# Side-chain changes in a minibinder against a bacterial cupin

The target is a bacterial cupin, a member of a protein family built on a small β-barrel. Its binding site combines several strands with neighbouring loops that carry both aromatic and charged side chains.

Target sequence: MIEKYNIFDEIPIDKNQEIFFEIFKNEKIKIEKIVSNGQKSPENFWYEQEKSEYILLLEGFAILQFEDFEVELKKGDCLNIKAFQKHRVKFTSLDEPTIWFAVFY

Starting binder, 65 residues: RRRFTNEQMEVVEEIAEEILESGGDPESFDEFLEEIEEEMEEAAFSPEQYAEAMRMIKNYLAANQ

Backbone model:
Amino acid sequence: MIEKYNIFDEIPIDKNQEIFFEIFKNEKIKIEKIVSNGQKSPENFWYEQEKSEYILLLEGFAILQFEDFEVELKKGDCLNIKAFQKHRVKFTSLDEPTIWFAVFY
Amino acid sequence: RRRFTNEQMEVVEEIAEEILESGGDPESFDEFLEEIEEEMEEAAFSPEQYAEAMRMIKNYLAANQ
Repeated sequence: MIEKYNIFDEIPIDKNQEIFFEIFKNEKIKIEKIVSNGQKSPENFWYEQEKSEYILLLEGFAILQFEDFEVELKKGDCLNIKAFQKHRVKFTSLDEPTIWFAVFY
Repeated sequence: RRRFTNEQMEVVEEIAEEILESGGDPESFDEFLEEIEEEMEEAAFSPEQYAEAMRMIKNYLAANQ
């Protein structure tokens, strides 16, 4: 059946950890909502993930660090992180939640 | 990005720092493999989480050479 979900219906405030919501999953893709409240990657820890990840920032502000450059993300910004591309979260806003829409494929 | 609980991330950080203190080279990493597998099983890492954690630890060691 059809299930409607509003991304903004559940925006928890957790200062200790990011909160992940699985929106959709099948054998080929996974779609998650991620809510950050100031969390960032520990120094020198890098994600190098097996699946590509397409990201849309719905609210807030973040800085992603790649090996040779950084990307600032604000509301409406989209980007694709390729499989095994090293990246880390350098910053997420302390003053408001940052809401990510992520597709792993 | 692959998410870890705060407890899981603490395990990753502690293992990475322990290996670095012992020399931080590939032989040091291999000496810790049994301990790594045991601790990650106890902290309920999924196979996907384990694979990502191993890559994170290796990248951490490479960055601190």

All structures and binding effects described here are computed, and would have to be confirmed by experiment. Each round alters the parent, meaning the best design so far, and is compared with it. Target residues are always identified as such; all others belong to the binder.

## Round 1: N6H

Predicted binding by the N6H variant resembles that of the parent. In helix 1, N6 hydrogen-bonds to the backbone of target N16 and rests against target Q17, whereas histidine only grazes both. That bond therefore seems to contribute little. The parent is retained.

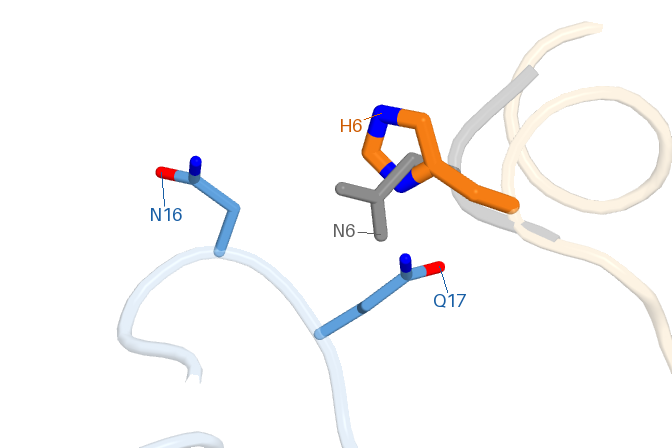
N6H beside target N16 and Q17, with the old side chain gray, the new one orange and target residues blue. Throughout, dashed lines are the polar contacts of just the one model drawn; the text goes by what most predictions agree on, which may be fewer bonds.

## Round 2: E13D

There is reason to expect that E13D weakens binding. E13, in helix 1, lies against target P42 and F45, but the variant cannot be placed reliably on the target. Aspartate holds its charge nearer the backbone and favors helices less, either of which might matter. The change is dropped.

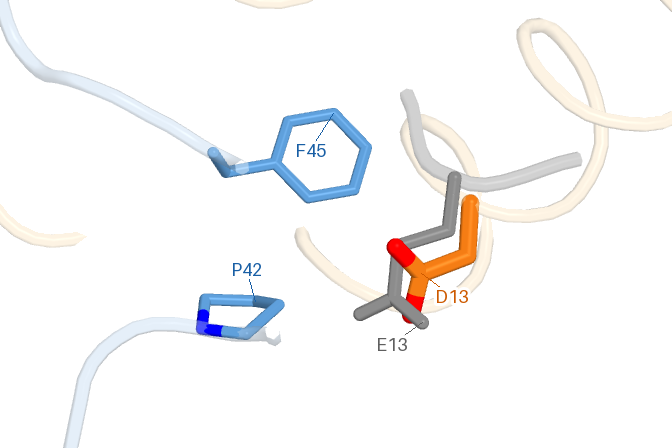
E13D with target P42 and F45.

## Round 3: E13N

For E13N, the prediction is essentially no change in binding. Asparagine keeps the contact with target F45 but loses target P42, and a few contacts shift elsewhere. Since it is about as long as aspartate, shortening alone probably does not explain the previous result. E13 stays.

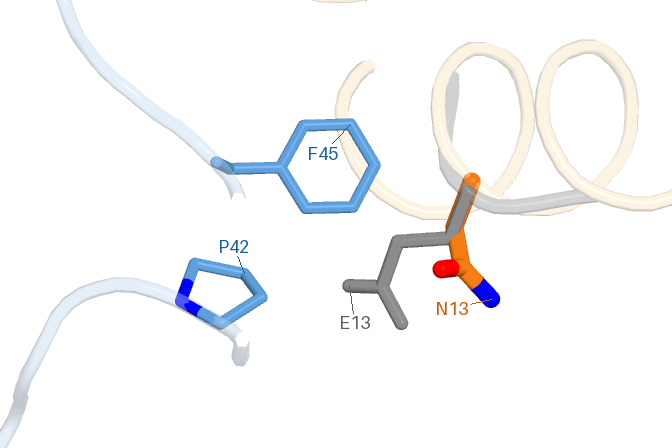
E13N with target P42 and F45.

## Round 4: Y60I

The Y60I variant is predicted to bind far less tightly than the parent. Y60, in helix 3, covers target N44 and F45, and no dependable bound arrangement emerges with isoleucine. A shorter, branched side chain plausibly cannot replace the broad ring against this loop. Tyrosine is kept.

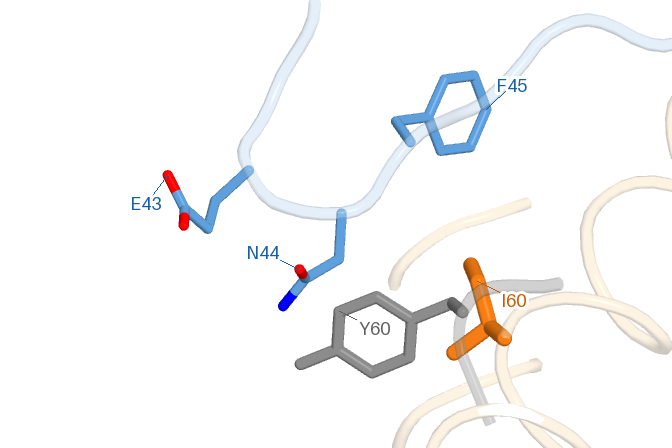
Y60I near target E43, N44 and F45.

## Round 5: R3N, D25T and M56L

With R3N, D25T and M56L together, modelled binding is close to the parent's. In the N-terminal loop, N3 still touches target F20 but gives up arginine's salt bridge to target E18 and hydrogen bond to target Y47. In helix 3, L56 keeps methionine's contacts with target F45 and W46 and adds target Y47. Loop position 25 makes no lasting contact in either form. Losses and gains may cancel, and none of the changes is adopted.

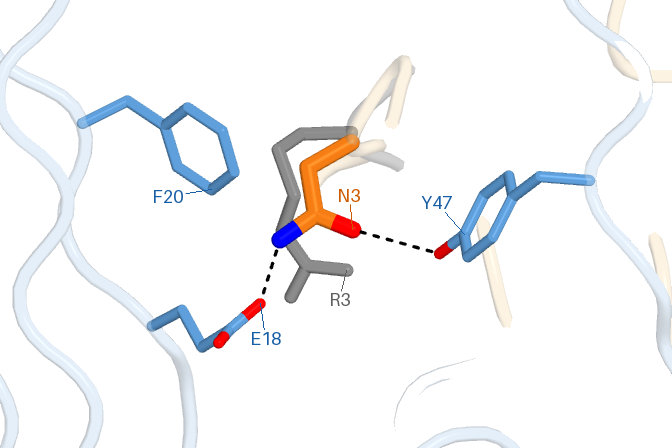
R3N among target E18, F20 and Y47.

## Round 6: M56G

M56G is expected to make binding weaker. M56 lies against the rings of target F45 and W46, while the glycine variant has no trustworthy placement. Removing the side chain probably sacrifices hydrophobic contact and may also loosen helix 3. The parent stands.

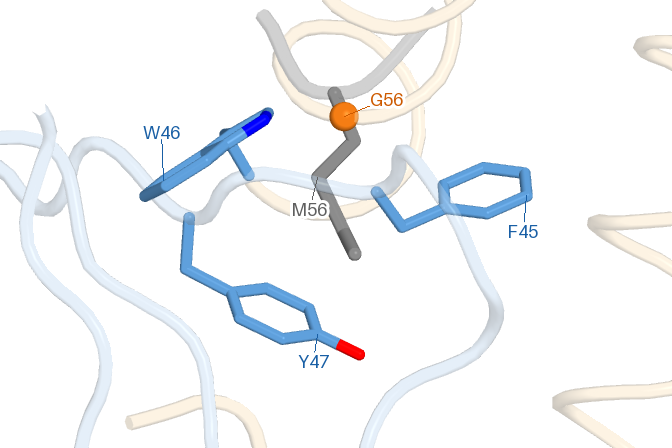
M56G beside target F45, W46 and Y47.

## Round 7: R2F

The computed effect of R2F is an increase in binding. R2, in the N-terminal loop, sits near the similarly charged target K30, whereas phenylalanine settles against target Y47. Exchanging repulsion for aromatic contact is a likely explanation. R1 also gains a hydrogen bond to target S36, and E52 leaves target Y47. This variant becomes the parent.

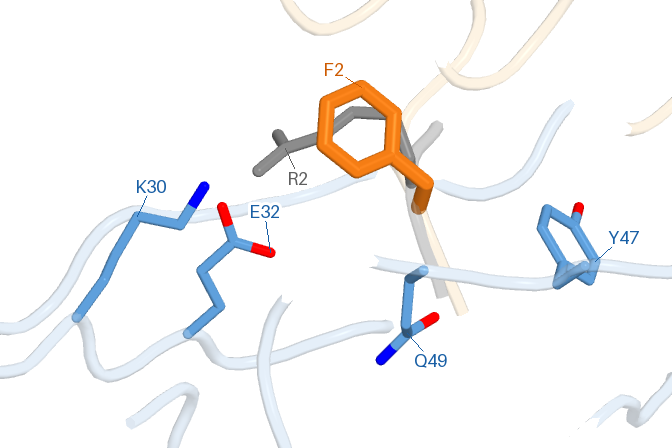
R2F with target K30, E32, Y47 and Q49.

## Round 8: R3N

Taken alone, R3N is predicted to give tighter binding than the parent. Here R3 only touches target F20, without its original salt bridge, and asparagine does the same. The contacts do not explain the gain, although arginine now has less to lose than in round 5. R3N is carried forward.

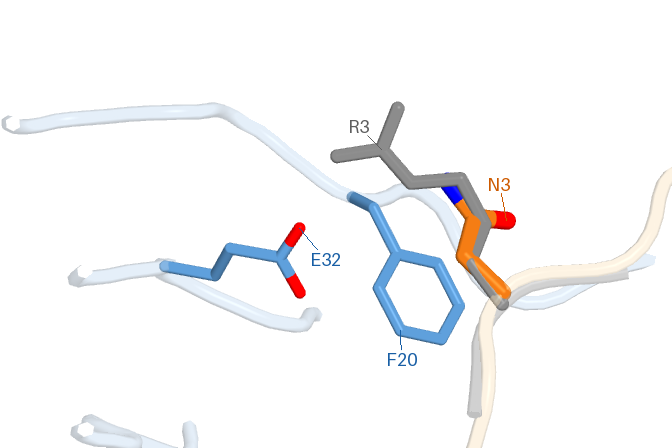
R3N near target F20 and E32.

## Round 9: F2Y, E48I and E52P

Predicted binding with the binder changes F2Y, E48I and E52P falls far behind the parent's. Residue 2 moves from target Y47 to target Q49, and binder position 48 loses only a glancing contact with target K51. Proline forfeits E52's hydrogen bond to the backbone of target E48 and its contacts with target E48 and Q49. It may also distort helix 3, but the effects cannot be separated. All are discarded.

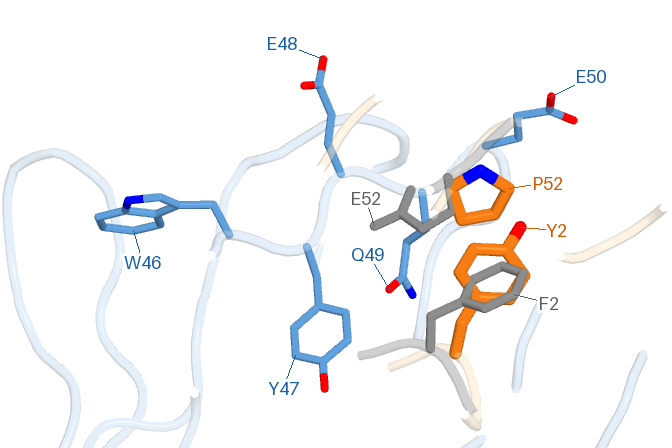
F2Y and E52P along target residues W46 to E50.

## Round 10: R1W and E13Q

There is reason to expect much weaker binding from R1W with E13Q. The terminal R1 forms a salt bridge with target E18 and backbone hydrogen bonds with target Q49, E53 and H87. Tryptophan trades these for wider hydrophobic contact and a backbone bond with target Y47, and the binder shifts position. Q13 still meets target P42 and F45, so the lost polar network is the likelier cause, though it is not isolated. Neither change is kept.

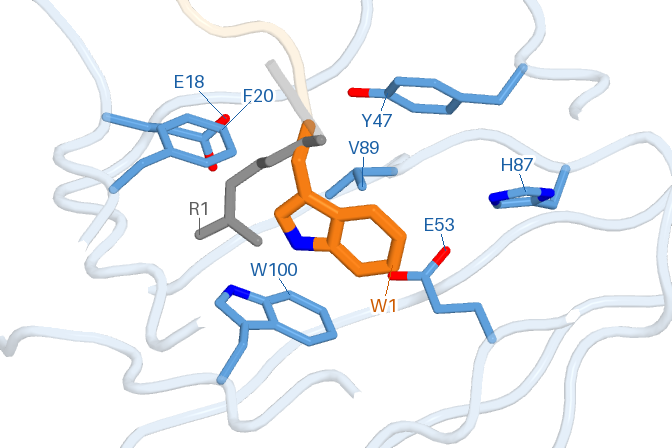
R1W among target E18, Y47, E53, H87 and W100, with the old binder laid onto the new pose.

## Round 11: E13M

For E13M, computed binding is about unchanged. Methionine lies against target P42 and F45 as glutamate does, and A6's predecessor contacts aside, the only gain is N6 touching target Q17. Position 13 appears not to need a charge. The parent remains.

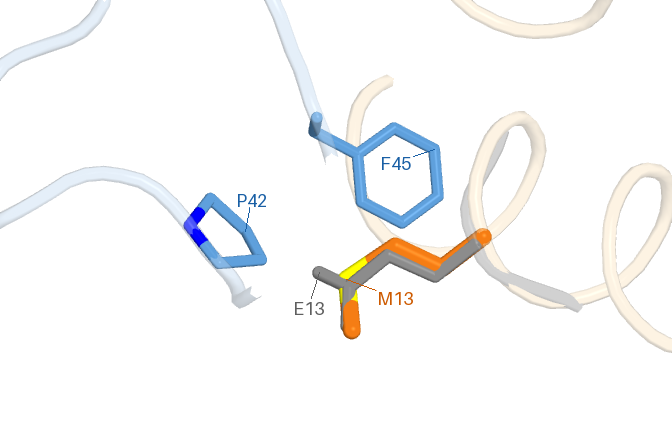
E13M beside target P42 and F45.

## Round 12: M9W

On its own, M9W is predicted to give a far looser complex. M9, in helix 1, touches target F45, whereas tryptophan meets target S41, P42 and Y47. N3 gains hydrogen bonds, but R1 loses its backbone bonds with target E53 and H87, and N6 its bond to target N16. The bulky ring may displace the N-terminal segment. The change is set aside.

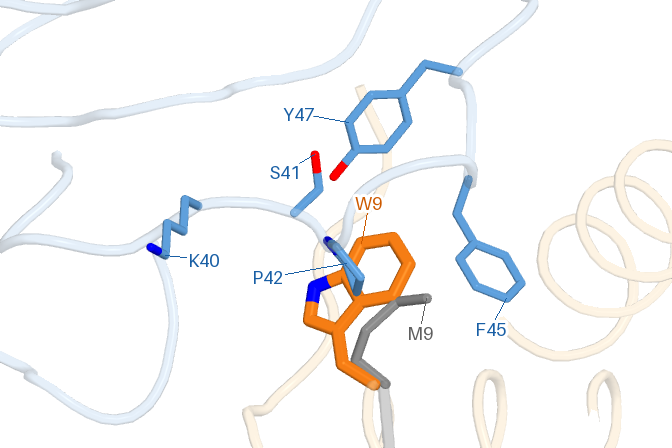
M9W near target S41, P42, F45 and Y47, with the old binder laid onto the new pose.

## Round 13: E13I and N59D

Modelled binding with E13I and N59D trails the parent's by a wide margin. N59, in helix 3, hydrogen-bonds to target E48 and K86, and E13 touches target P42 and F45; the variant yields no reliable complex. Aspartate could repel target E48, while branched isoleucine could fit helix 1 poorly. Either may be responsible, and both are dropped.

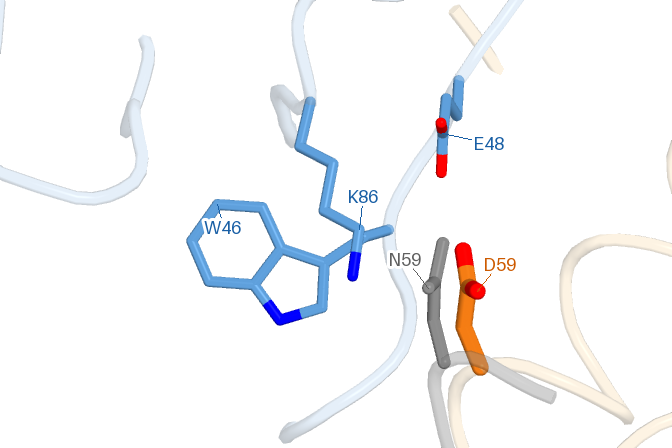
N59D with target W46, E48 and K86.

## Round 14: N6A, E13M and A62E

Together, N6A, E13M and A62E are expected to strengthen binding. A6 replaces the hydrogen bond to target N16 with a backbone bond and close contact to target Q17. M13 preserves the contacts with target P42 and F45. In helix 3, E62 forms a salt bridge with target K86, where alanine had no regular partner. Since E13M alone was neutral, the other changes or their combination probably account for the gain. All three enter the parent.

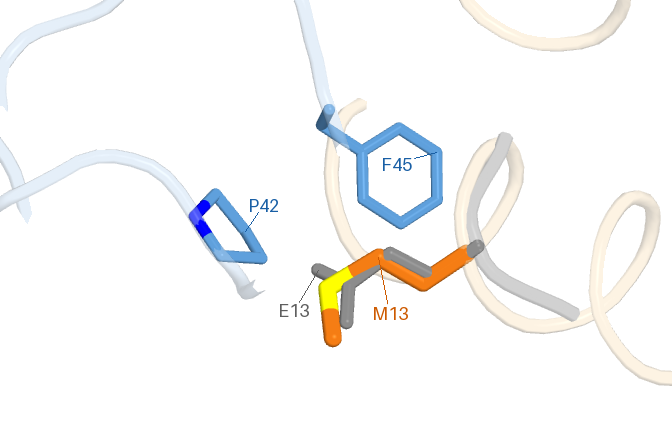
E13M with target P42 and F45.

## Round 15: E35R and Y60F

The computed effect of E35R with Y60F is a decrease in binding. Position 35, in helix 2, has no persistent target contact before or after, and F60 covers target N44 and F45 as tyrosine does. The contacts leave the loss unexplained; the missing hydroxyl or the reversed charge could matter. The parent is retained.

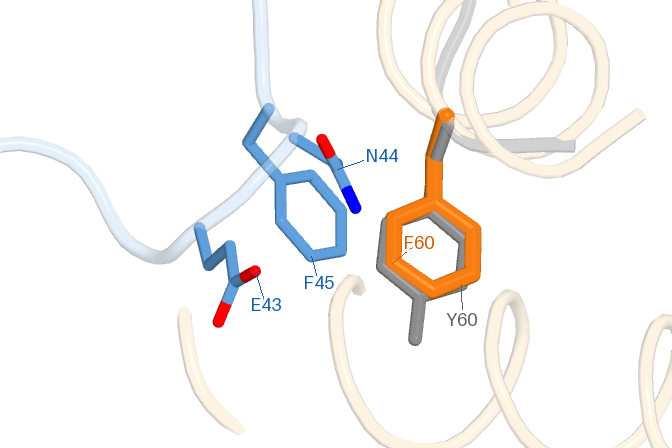
Y60F near target E43, N44 and F45.

## Round 16: F4A and E10A

The variant with F4A and E10A is predicted to bind less tightly than the parent. Loop residue F4 only brushes target Y47, and A4 loses even that. Position 10, in helix 1, has no stable target contact either way. However, M9 comes away from target P42 and F45, suggesting an indirect effect, perhaps through lost support from F4. Neither change is adopted.

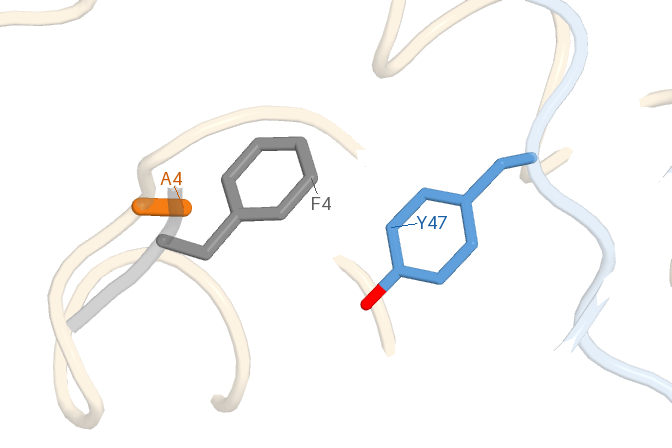
F4A beside target Y47.

## Round 17: E10A and M54K

Predicted binding with E10A and M54K surpasses that of the parent. Neither position 10 nor position 54, in helix 3, engages the target consistently before or after. N59 gains a hydrogen bond to the backbone of target W46, but that bond also appeared in round 15 and is an insufficient explanation. The result does make F4A the likelier liability in round 16. Both E10A and M54K are carried forward.

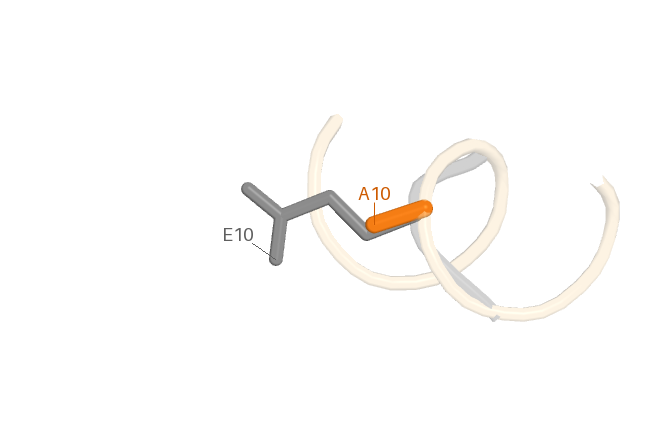
E10A, with no target residue near enough to be drawn.

## Round 18: M9W

In this parent, there is again reason to expect that M9W weakens binding. Tryptophan keeps methionine's contacts with target P42 and F45 and adds target Y47. R1 gains a hydrogen bond to target S36 but loses its backbone bond with target H87, and N59 loses its bond to target W46. Extra bulk again seems to disturb bonds elsewhere, so M9 stays.

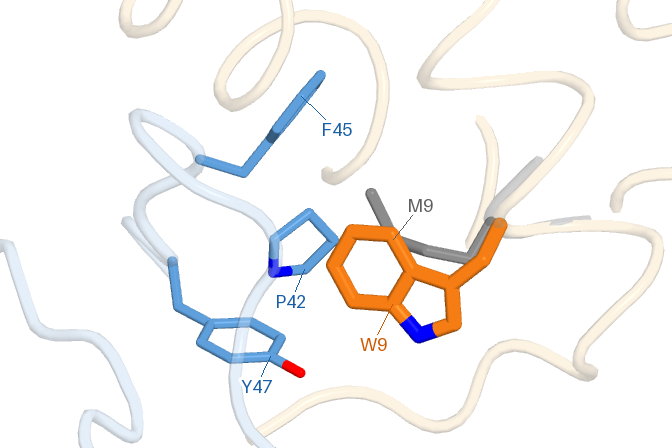
M9W with target P42, F45 and Y47.

## Round 19: E52Q

For E52Q, the prediction is a large decrease in binding. Glutamine keeps the hydrogen bond to the backbone of target E48 but leans on target Y47 instead of target Q49. Farther away, R1 no longer lies against target E18, and A6 separates from target Q17. Glutamate may help maintain the binder's alignment, though the local contacts hardly explain so large a loss. The change is dropped.

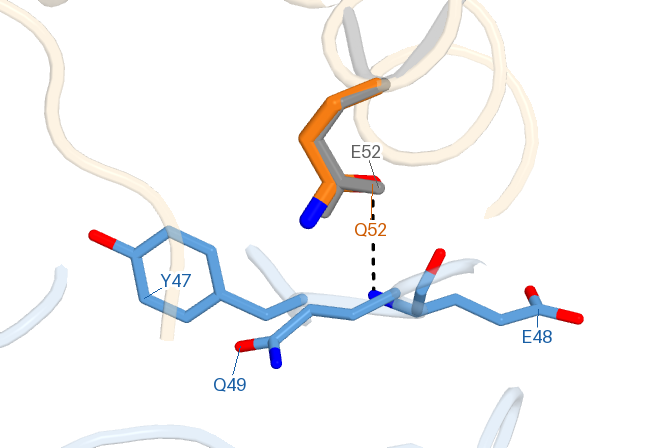
E52Q beside target Y47, E48 and Q49.

## The resulting design and the target's preferences

The best design carries R2F, R3N, N6A, E10A, E13M, M54K and A62E. It is predicted to bind far better than the starting binder, and its interface is modelled with confidence.

Final sequence: RFNFTAEQMAVVMEIAEEILESGGDPESFDEFLEEIEEEMEEAAFSPEQYAEAKRMIKNYLEANQ

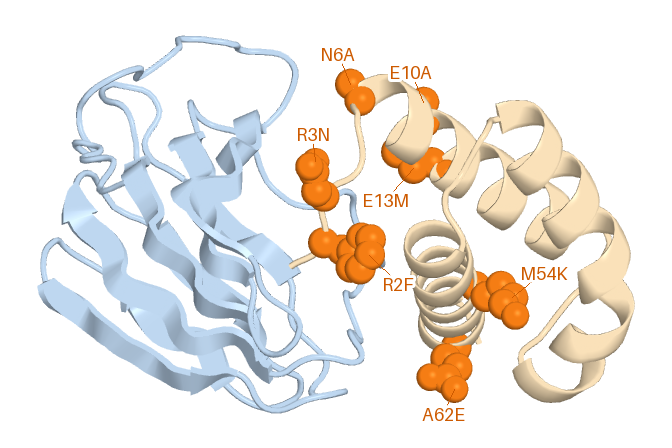
The final complex, with the target pale blue, the binder pale orange and side chains that differ from the start as orange spheres.

At the N-terminus, the predictions favor arginine at position 1, pairing with target E18 while its backbone bonds hold it in place. They also favor phenylalanine at 2 against target Y47, rather than a positive charge near target K30, and, in that setting, asparagine at 3.

Around target F45, the preferred surface is largely nonpolar, formed by M9, V12, M13, A16, M56 and Y60. Methionine suits position 9, position 56 appears to need hydrophobic bulk, and tyrosine is the best residue tried at 60, while position 13 is more permissive. Helix 3 supplies the polar partners: E52 and R55 for the backbone of target E48, N59 for target E48 and K86, and E62 for target K86.

The predictions argue against tryptophan at 9, aspartate at 13, glutamine at 52, glycine at 56 and isoleucine at 60. R1W, F4A, E52P and N59D are also suspect, although they were tried only in combination. Overall, the favored binder covers the target's aromatic loop without adding bulk that disturbs the hydrogen bonds around R1.